A minibinder against a Lentisphaerota molybdopterin oxidoreductase

The target was a molybdopterin oxidoreductase from Lentisphaerota, possibly a single domain of the protein.

Target sequence: MKKHTRICIVCPAGCHLEILENDDGSFTVSGNTCPRGKAYALNEMRDPRRVVTAVVPVNSAKTACLPVRTDAPLPVALIDRLLKKLYSMRLEVPVKAGMVLIRDFEGTSVNVVLTRGAEE

Starting design, a 68-residue minibinder: DNFRGKGLYYARIFWLDKDKDKGKARVSVYDKNDNLLKKEILTKDEILKQFGLDYDDYPHYFEFYFYR

Here is the predicted structure of the unmutated complex.
Amino acid sequence: MKKHTRICIVCPAGCHLEILENDDGSFTVSGNTCPRGKAYALNEMRDPRRVVTAVVPVNSAKTACLPVRTDAPLPVALIDRLLKKLYSMRLEVPVKAGMVLIRDFEGTSVNVVLTRGAEE
Amino acid sequence: DNFRGKGLYYARIFWLDKDKDKGKARVSVYDKNDNLLKKEILTKDEILKQFGLDYDDYPHYFEFYFYR
């Protein structure tokens, strides 16, 4: 049995949802204060998506890697591919925070953005 | 250098924002099946050493994905 926690975005209460994955693959949702919170939680579990923070290699005198982040939630099934792509890259300085490193990853409309720059 | 490790892991990182805990975070590490592997309170320097994350402009809560 797996436990997941989400903050519901469908109502102003911002409920902290608890989602238990049962052994048969069904989900049990608690913590919602309105019926739409349950539906939100179930959709989240069927197509789980995450804002991903990770690192990318860089040729810099100051650091071996720089942080990156997706600008929208990415399907969890694609995170492994994203990391493999990032680790195959090697940035050359100078680079600036905000630079888009990967646009529209795997057709998802999700971009990967550098969150810290390096000059040398 | 090439990515080390054979599996996907992630860390849920919650910065502790009260004055006495400023610069520390609660870090929970999970495997790809969402099993909790460890949970610690770490300083910025420990997070940099363990994950290569230099702290600037991170949100109060974020999930860091990595291979090990």

The site on the target comprised a strand segment (T53, A54, V55), a helical surface (I79, D80, L83, K84, Y87), and a strand-and-loop patch where P67 and T115 lay near the positively charged R69 and R116. All structures and all effects of substitutions were computed rather than measured.

In the starting design, the binder's fourth strand paired with the target through backbone hydrogen bonds from E63 and Y65 to target T53. Binder F62 and F64 rested on the target strand, while Y65, Y67, F3 and L8 reached the helical surface. In the binder loop preceding the fourth strand, D54 formed a salt bridge with target R116, and Y58 lay against target P67. Each variant was made from the current lead, initially this design, and compared with it. Residues below are the binder's unless marked as the target's.

The first variant combined Y30->F in the second strand with Y55->F in the loop, and computed binding stayed about level. Neither tyrosine had held a steady contact. Without their hydroxyls, F30 met target I7 and F55 met target P67, while F14 reached target P12. These added nonpolar contacts brought no evident benefit, and the starting design stayed.

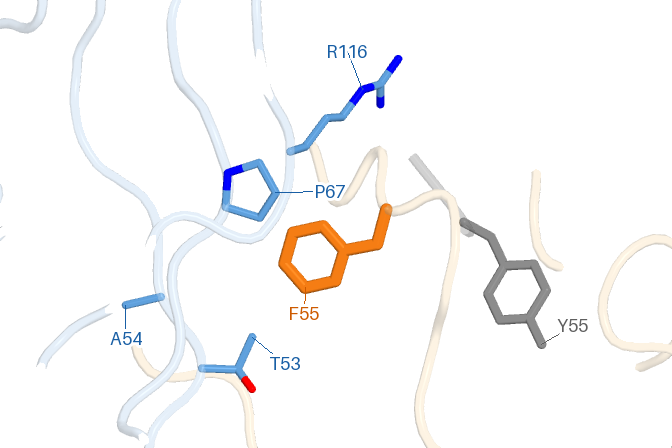
Y55->F near target T53, A54, P67 and R116, with the old binder laid onto the new pose, the old side chain gray, the new one orange and target residues blue. Here and below, any dashes link polar atoms that lie close in one sampled model; the description keeps to bonds found in a majority of the models.

N33->I with Y65->D was predicted to diminish binding greatly. N33, in another loop, had no stable contact, whereas Y65 had nestled among target R50, V52, I79 and L83. The variant could not be placed reliably on the target. A short, charged side chain in that largely hydrophobic spot was the likelier cause, although the two substitutions were not separated.

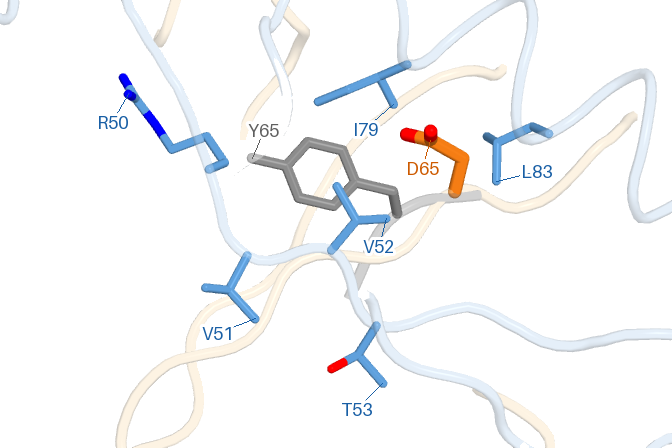
Y65->D laid onto the earlier pose, among target R50, V52, T53, I79 and L83.

The pair L48->V and Y58->E outperformed the starting design in silico. Position 48, in the helix, made no steady contact before or after. Position 58 gave up target P67 without settling on a new partner, but Y55 took over that proline and L53 came against target T53. The gain may have come from this repacking of the loop, though neither substitution could be credited alone. Both were carried forward in the current lead.

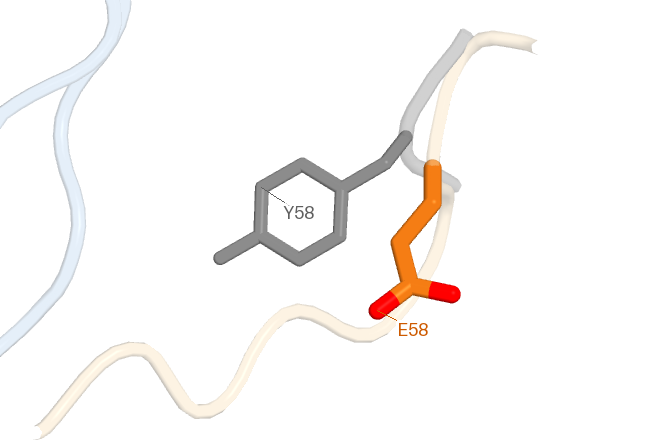
Y58->E, with the old binder laid onto the new pose.

With Y55->Q and Y65->G, computed binding went down sharply. Y55 had touched target P67 and T115 and hydrogen-bonded to target R69, while Y65 had covered target V52, I79 and L83. No dependable pose remained. Both substitutions removed an aromatic ring from the interface, and glycine may also have loosened the pairing strand.

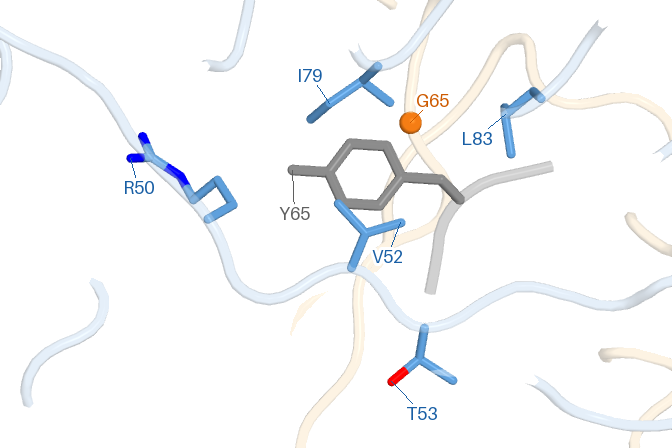
Y65->G laid onto the earlier pose, beside target R50, V52, T53, I79 and L83.

A variant carrying R12->F and L53->N was expected to be a much weaker binder. R12, in the first strand, had sat near the like charge of target R50, and L53 had leaned on target T53. Any relief from repulsion was apparently outweighed, since the binder's placement became uncertain. A polar residue at 53 or a disturbed first strand could have been responsible.

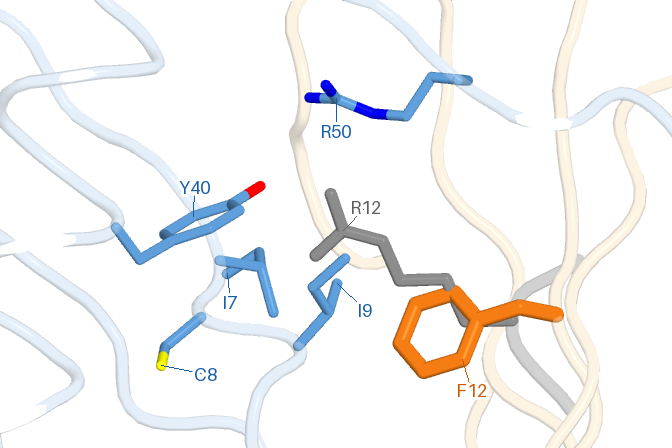
R12->F laid onto the earlier pose, near target I7, C8, I9, Y40 and R50.

K39->E left predicted binding essentially unchanged. This third-strand position had no lasting contact with either side chain, which probably explained why it tolerated a charge reversal. The substitution was not kept.

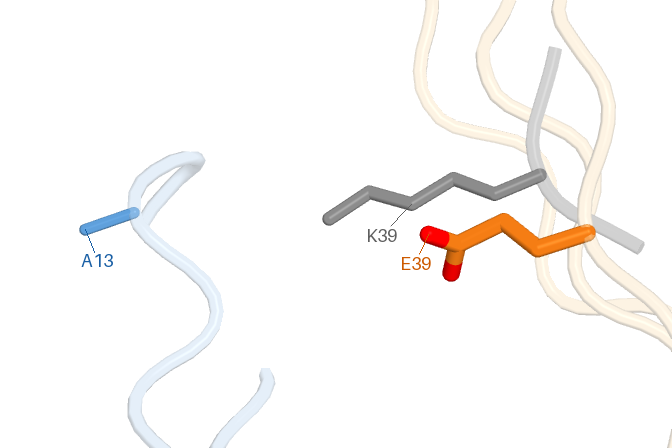
K39->E, shown with target A13.

F64->H underperformed badly in silico. The phenylalanine had spanned target T53, A54 and V55, and with histidine no trustworthy complex emerged. Histidine is also a flat ring, but it is smaller and more polar, which suggested that this stretch of target strand needed a hydrophobic cover.

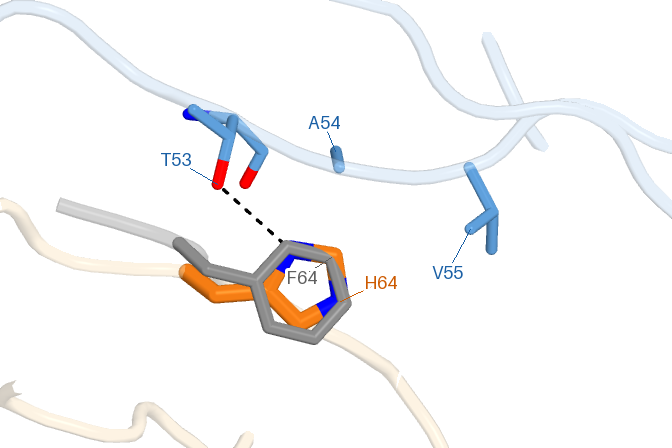
F64->H beside target T53, A54 and V55.

Computed binding also fell steeply with Y65->W. Tyrosine had fitted against target V52, I79 and L83, whereas tryptophan left the pose unresolved. Its double ring was probably too large or differently shaped for the space. Together with the aspartate and glycine variants, this pointed to a need for a close fit at 65, beyond merely being aromatic.

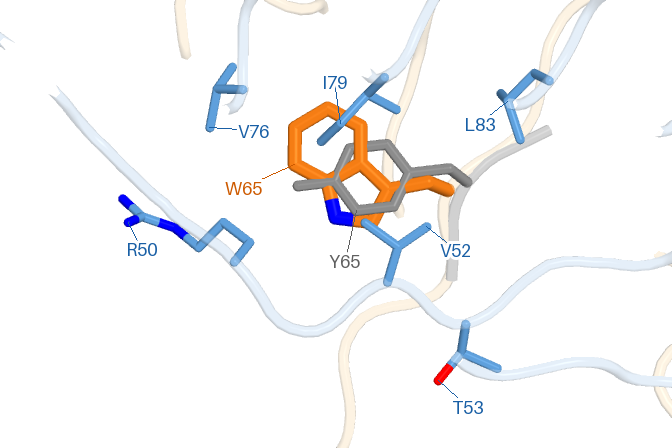
Y65->W among target R50, V52, T53, V76, I79 and L83.

L53->V was predicted to diminish binding. Leucine had contacted target T53, and valine contacted target V55 and P67 instead. Those contacts alone did not explain the loss, though a shorter side chain that branches next to the backbone may have constrained the loop.

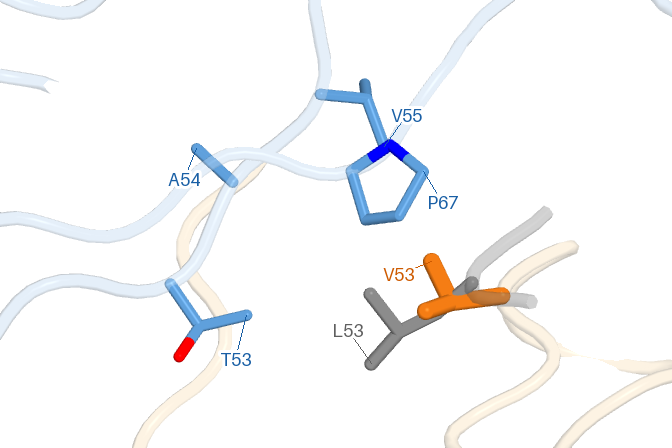
L53->V near target T53, A54, V55 and P67.

The Y55->R variant was expected to bind far more weakly. Tyrosine's contacts with target P67, R69 and T115 gave way to a complex that could not be modelled with confidence. Arginine would have brought a positive charge close to target R69 and R116, so repulsion and loss of the ring were both plausible causes.

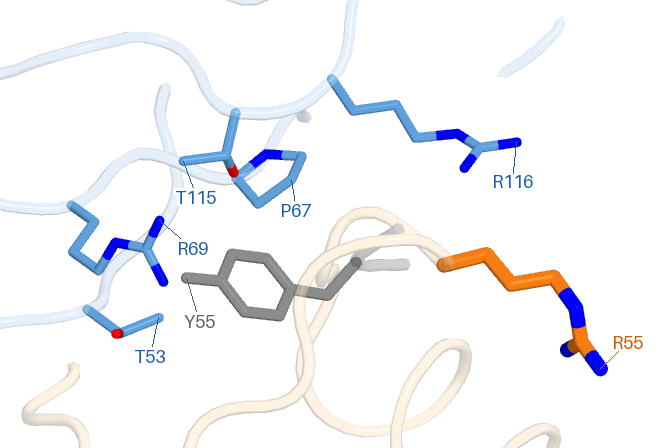
Y55->R laid onto the earlier pose, near target T53, P67, R69, T115 and R116.

Y55->F, on its own, was predicted to boost binding greatly. Where tyrosine had touched target P67 and T115 and hydrogen-bonded to target R69, phenylalanine settled against target T53. L53 moved from target T53 to target V55 and P67, L8 gained contact with target D80, and D56 lost a salt bridge to target R116. Removing the hydroxyl while keeping the ring seemed to let the loop pack better, even at the cost of polar bonds. The same substitution had brought no gain in the first variant, so its value may have depended on V48 and E58, or been masked by Y30->F. This variant became the current lead.

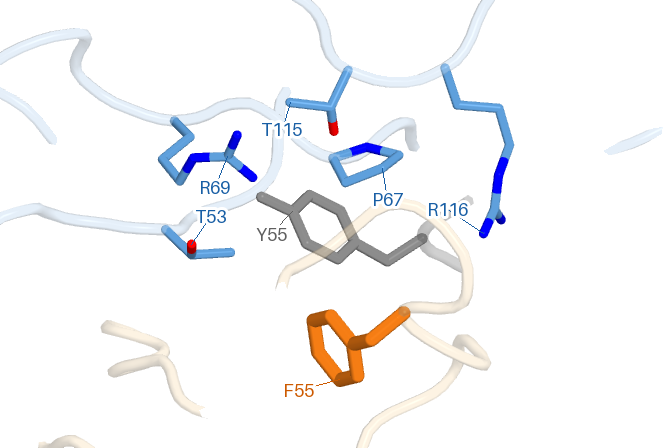
Y55->F among target T53, P67, R69, T115 and R116.

D1->I together with D57->K sent computed binding far down. Position 1 had no steady contact in either form. D57 had rested on target T115 and formed a salt bridge with target R116, and lysine did neither. The pose shifted, parting L8, L53 and E58 from target D80, V55 and T115 respectively, although D56 regained target R116. Reversing a charge beside that arginine was the more obvious suspect, but it was not tested alone.

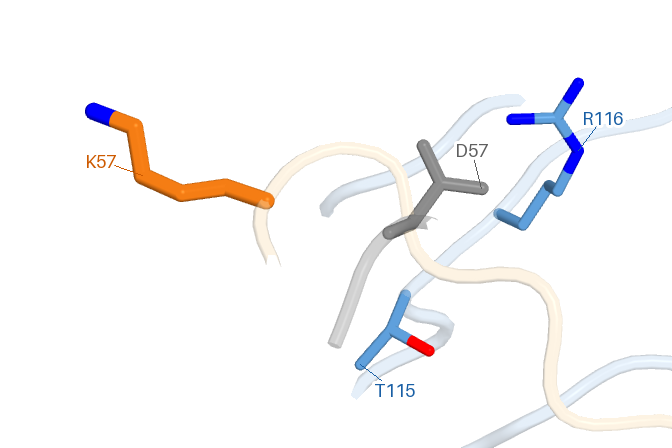
D57->K beside target T115 and R116.

D54->E underperformed the current lead by a wide margin in silico. Glutamate kept the salt bridge to target R116 and also lay against it, and D56 bridged to the same arginine. However, D57 lost target T115 and R116, and E58 lost a hydrogen bond to target T53. One extra methylene apparently upset the neighbouring contacts even though the charge was unchanged.

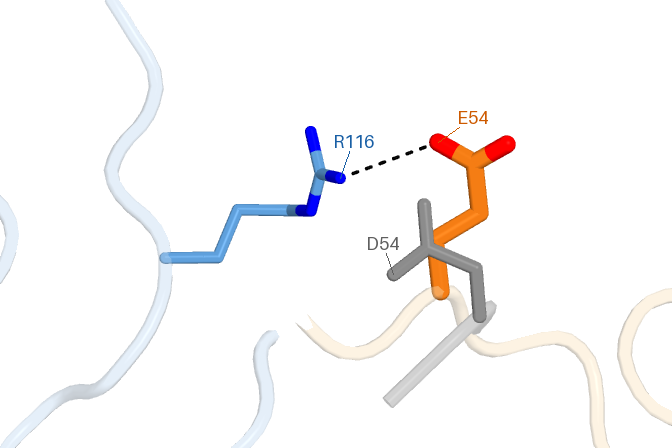
D54->E beside target R116, with the old binder laid onto the new pose.

Combining D54->E with E63->D again gave a much weaker predicted binder. E54 still paired with target R116. D63 kept the backbone hydrogen bond to target T53 and added a salt bridge to target R50, while F14 reached target I7. The same D57 and E58 contacts disappeared as with D54->E alone, and the new ones evidently did not compensate.

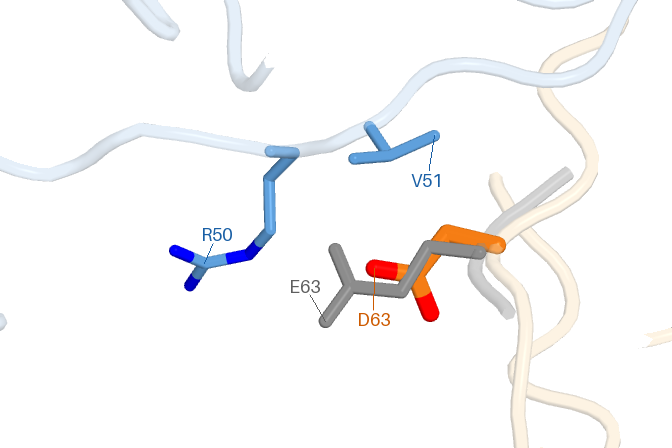
E63->D near target R50 and V51, with the old binder laid onto the new pose.

For D1->F, the prediction was a large drop in binding. Unlike the aspartate, the new ring found the target, at V55 and Y87, and F3 reached target P57. Meanwhile L8 came away from target D80 and L83, and E58 from target T115. Since F3 already covered target V55 and Y87 in the current lead, the extra ring may have competed for occupied surface.

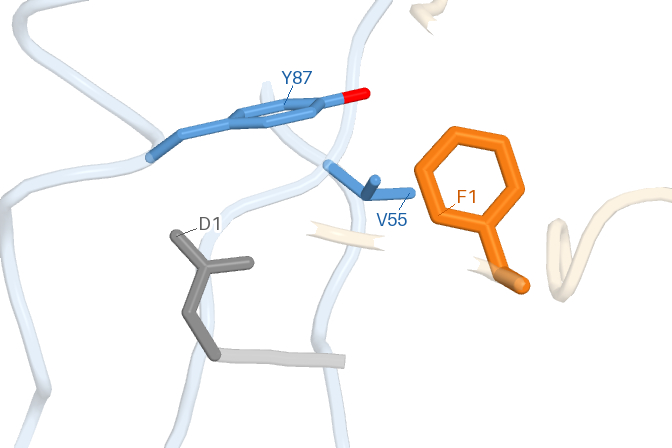
D1->F near target V55 and Y87, with the old binder laid onto the new pose.

D57->E with F62->W underperformed heavily in silico. E57 only grazed target R69, where D57 had engaged target T115 and R116. W62 kept the phenylalanine's contact with target T53 and added target R69. The binder shifted: L53 slid from target V55 and P67 back to target T53, E63 met target R50, and L8 left target D80. Either enlarged side chain could have displaced the loop.

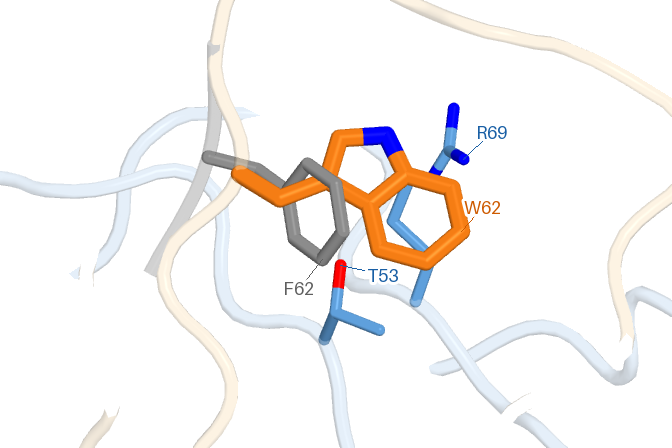
F62->W near target T53 and R69, with the old binder laid onto the new pose.

The best design overall carried L48->V, Y55->F and Y58->E. Its interface was modelled with confidence, and it was expected to be a far stronger binder than the starting design.

Final sequence: DNFRGKGLYYARIFWLDKDKDKGKARVSVYDKNDNLLKKEILTKDEIVKQFGLDFDDEPHYFEFYFYR

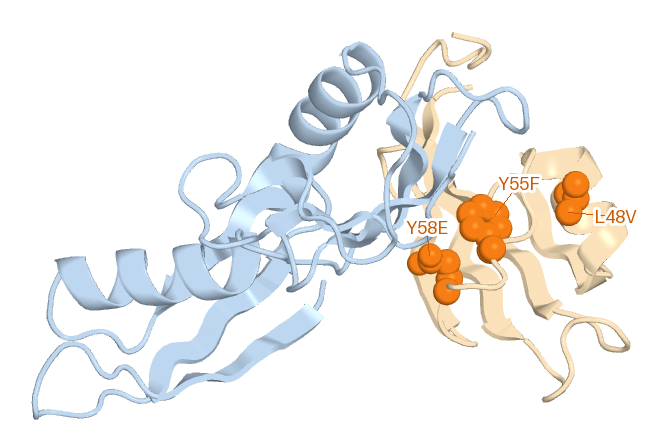
The whole final complex, with the target pale blue, the binder pale orange and the side chains that differ from the start as orange spheres.

The predictions favored a binder strand paired to target T53 through the backbones of positions 63 and 65 and lined with well-fitted aromatic rings. F64 covered target T53 to V55, and Y65 fitted against target V52, I79 and L83. F62 added contact with the target strand, while Y67, F3 and L8 met the helical surface, although those three were never varied.

In the loop, the predictions favored hydrophobic leucine at 53 and phenylalanine at 55, alongside acids facing the target's arginines. The short D54 and D57 paired with target R116, and in the final model E58 bridged to target R69 and hydrogen-bonded to target T53 and T115. They disfavored a polar ring at 64, a bulkier ring at 65, valine at 53, a longer acid at 54, a positive charge at 55 and an extra aromatic at position 1. Paired substitutions argued less directly against small residues at 65, tryptophan at 62 and replacing D57. Added contacts did not improve computed binding when they came at the expense of the loop's final arrangement.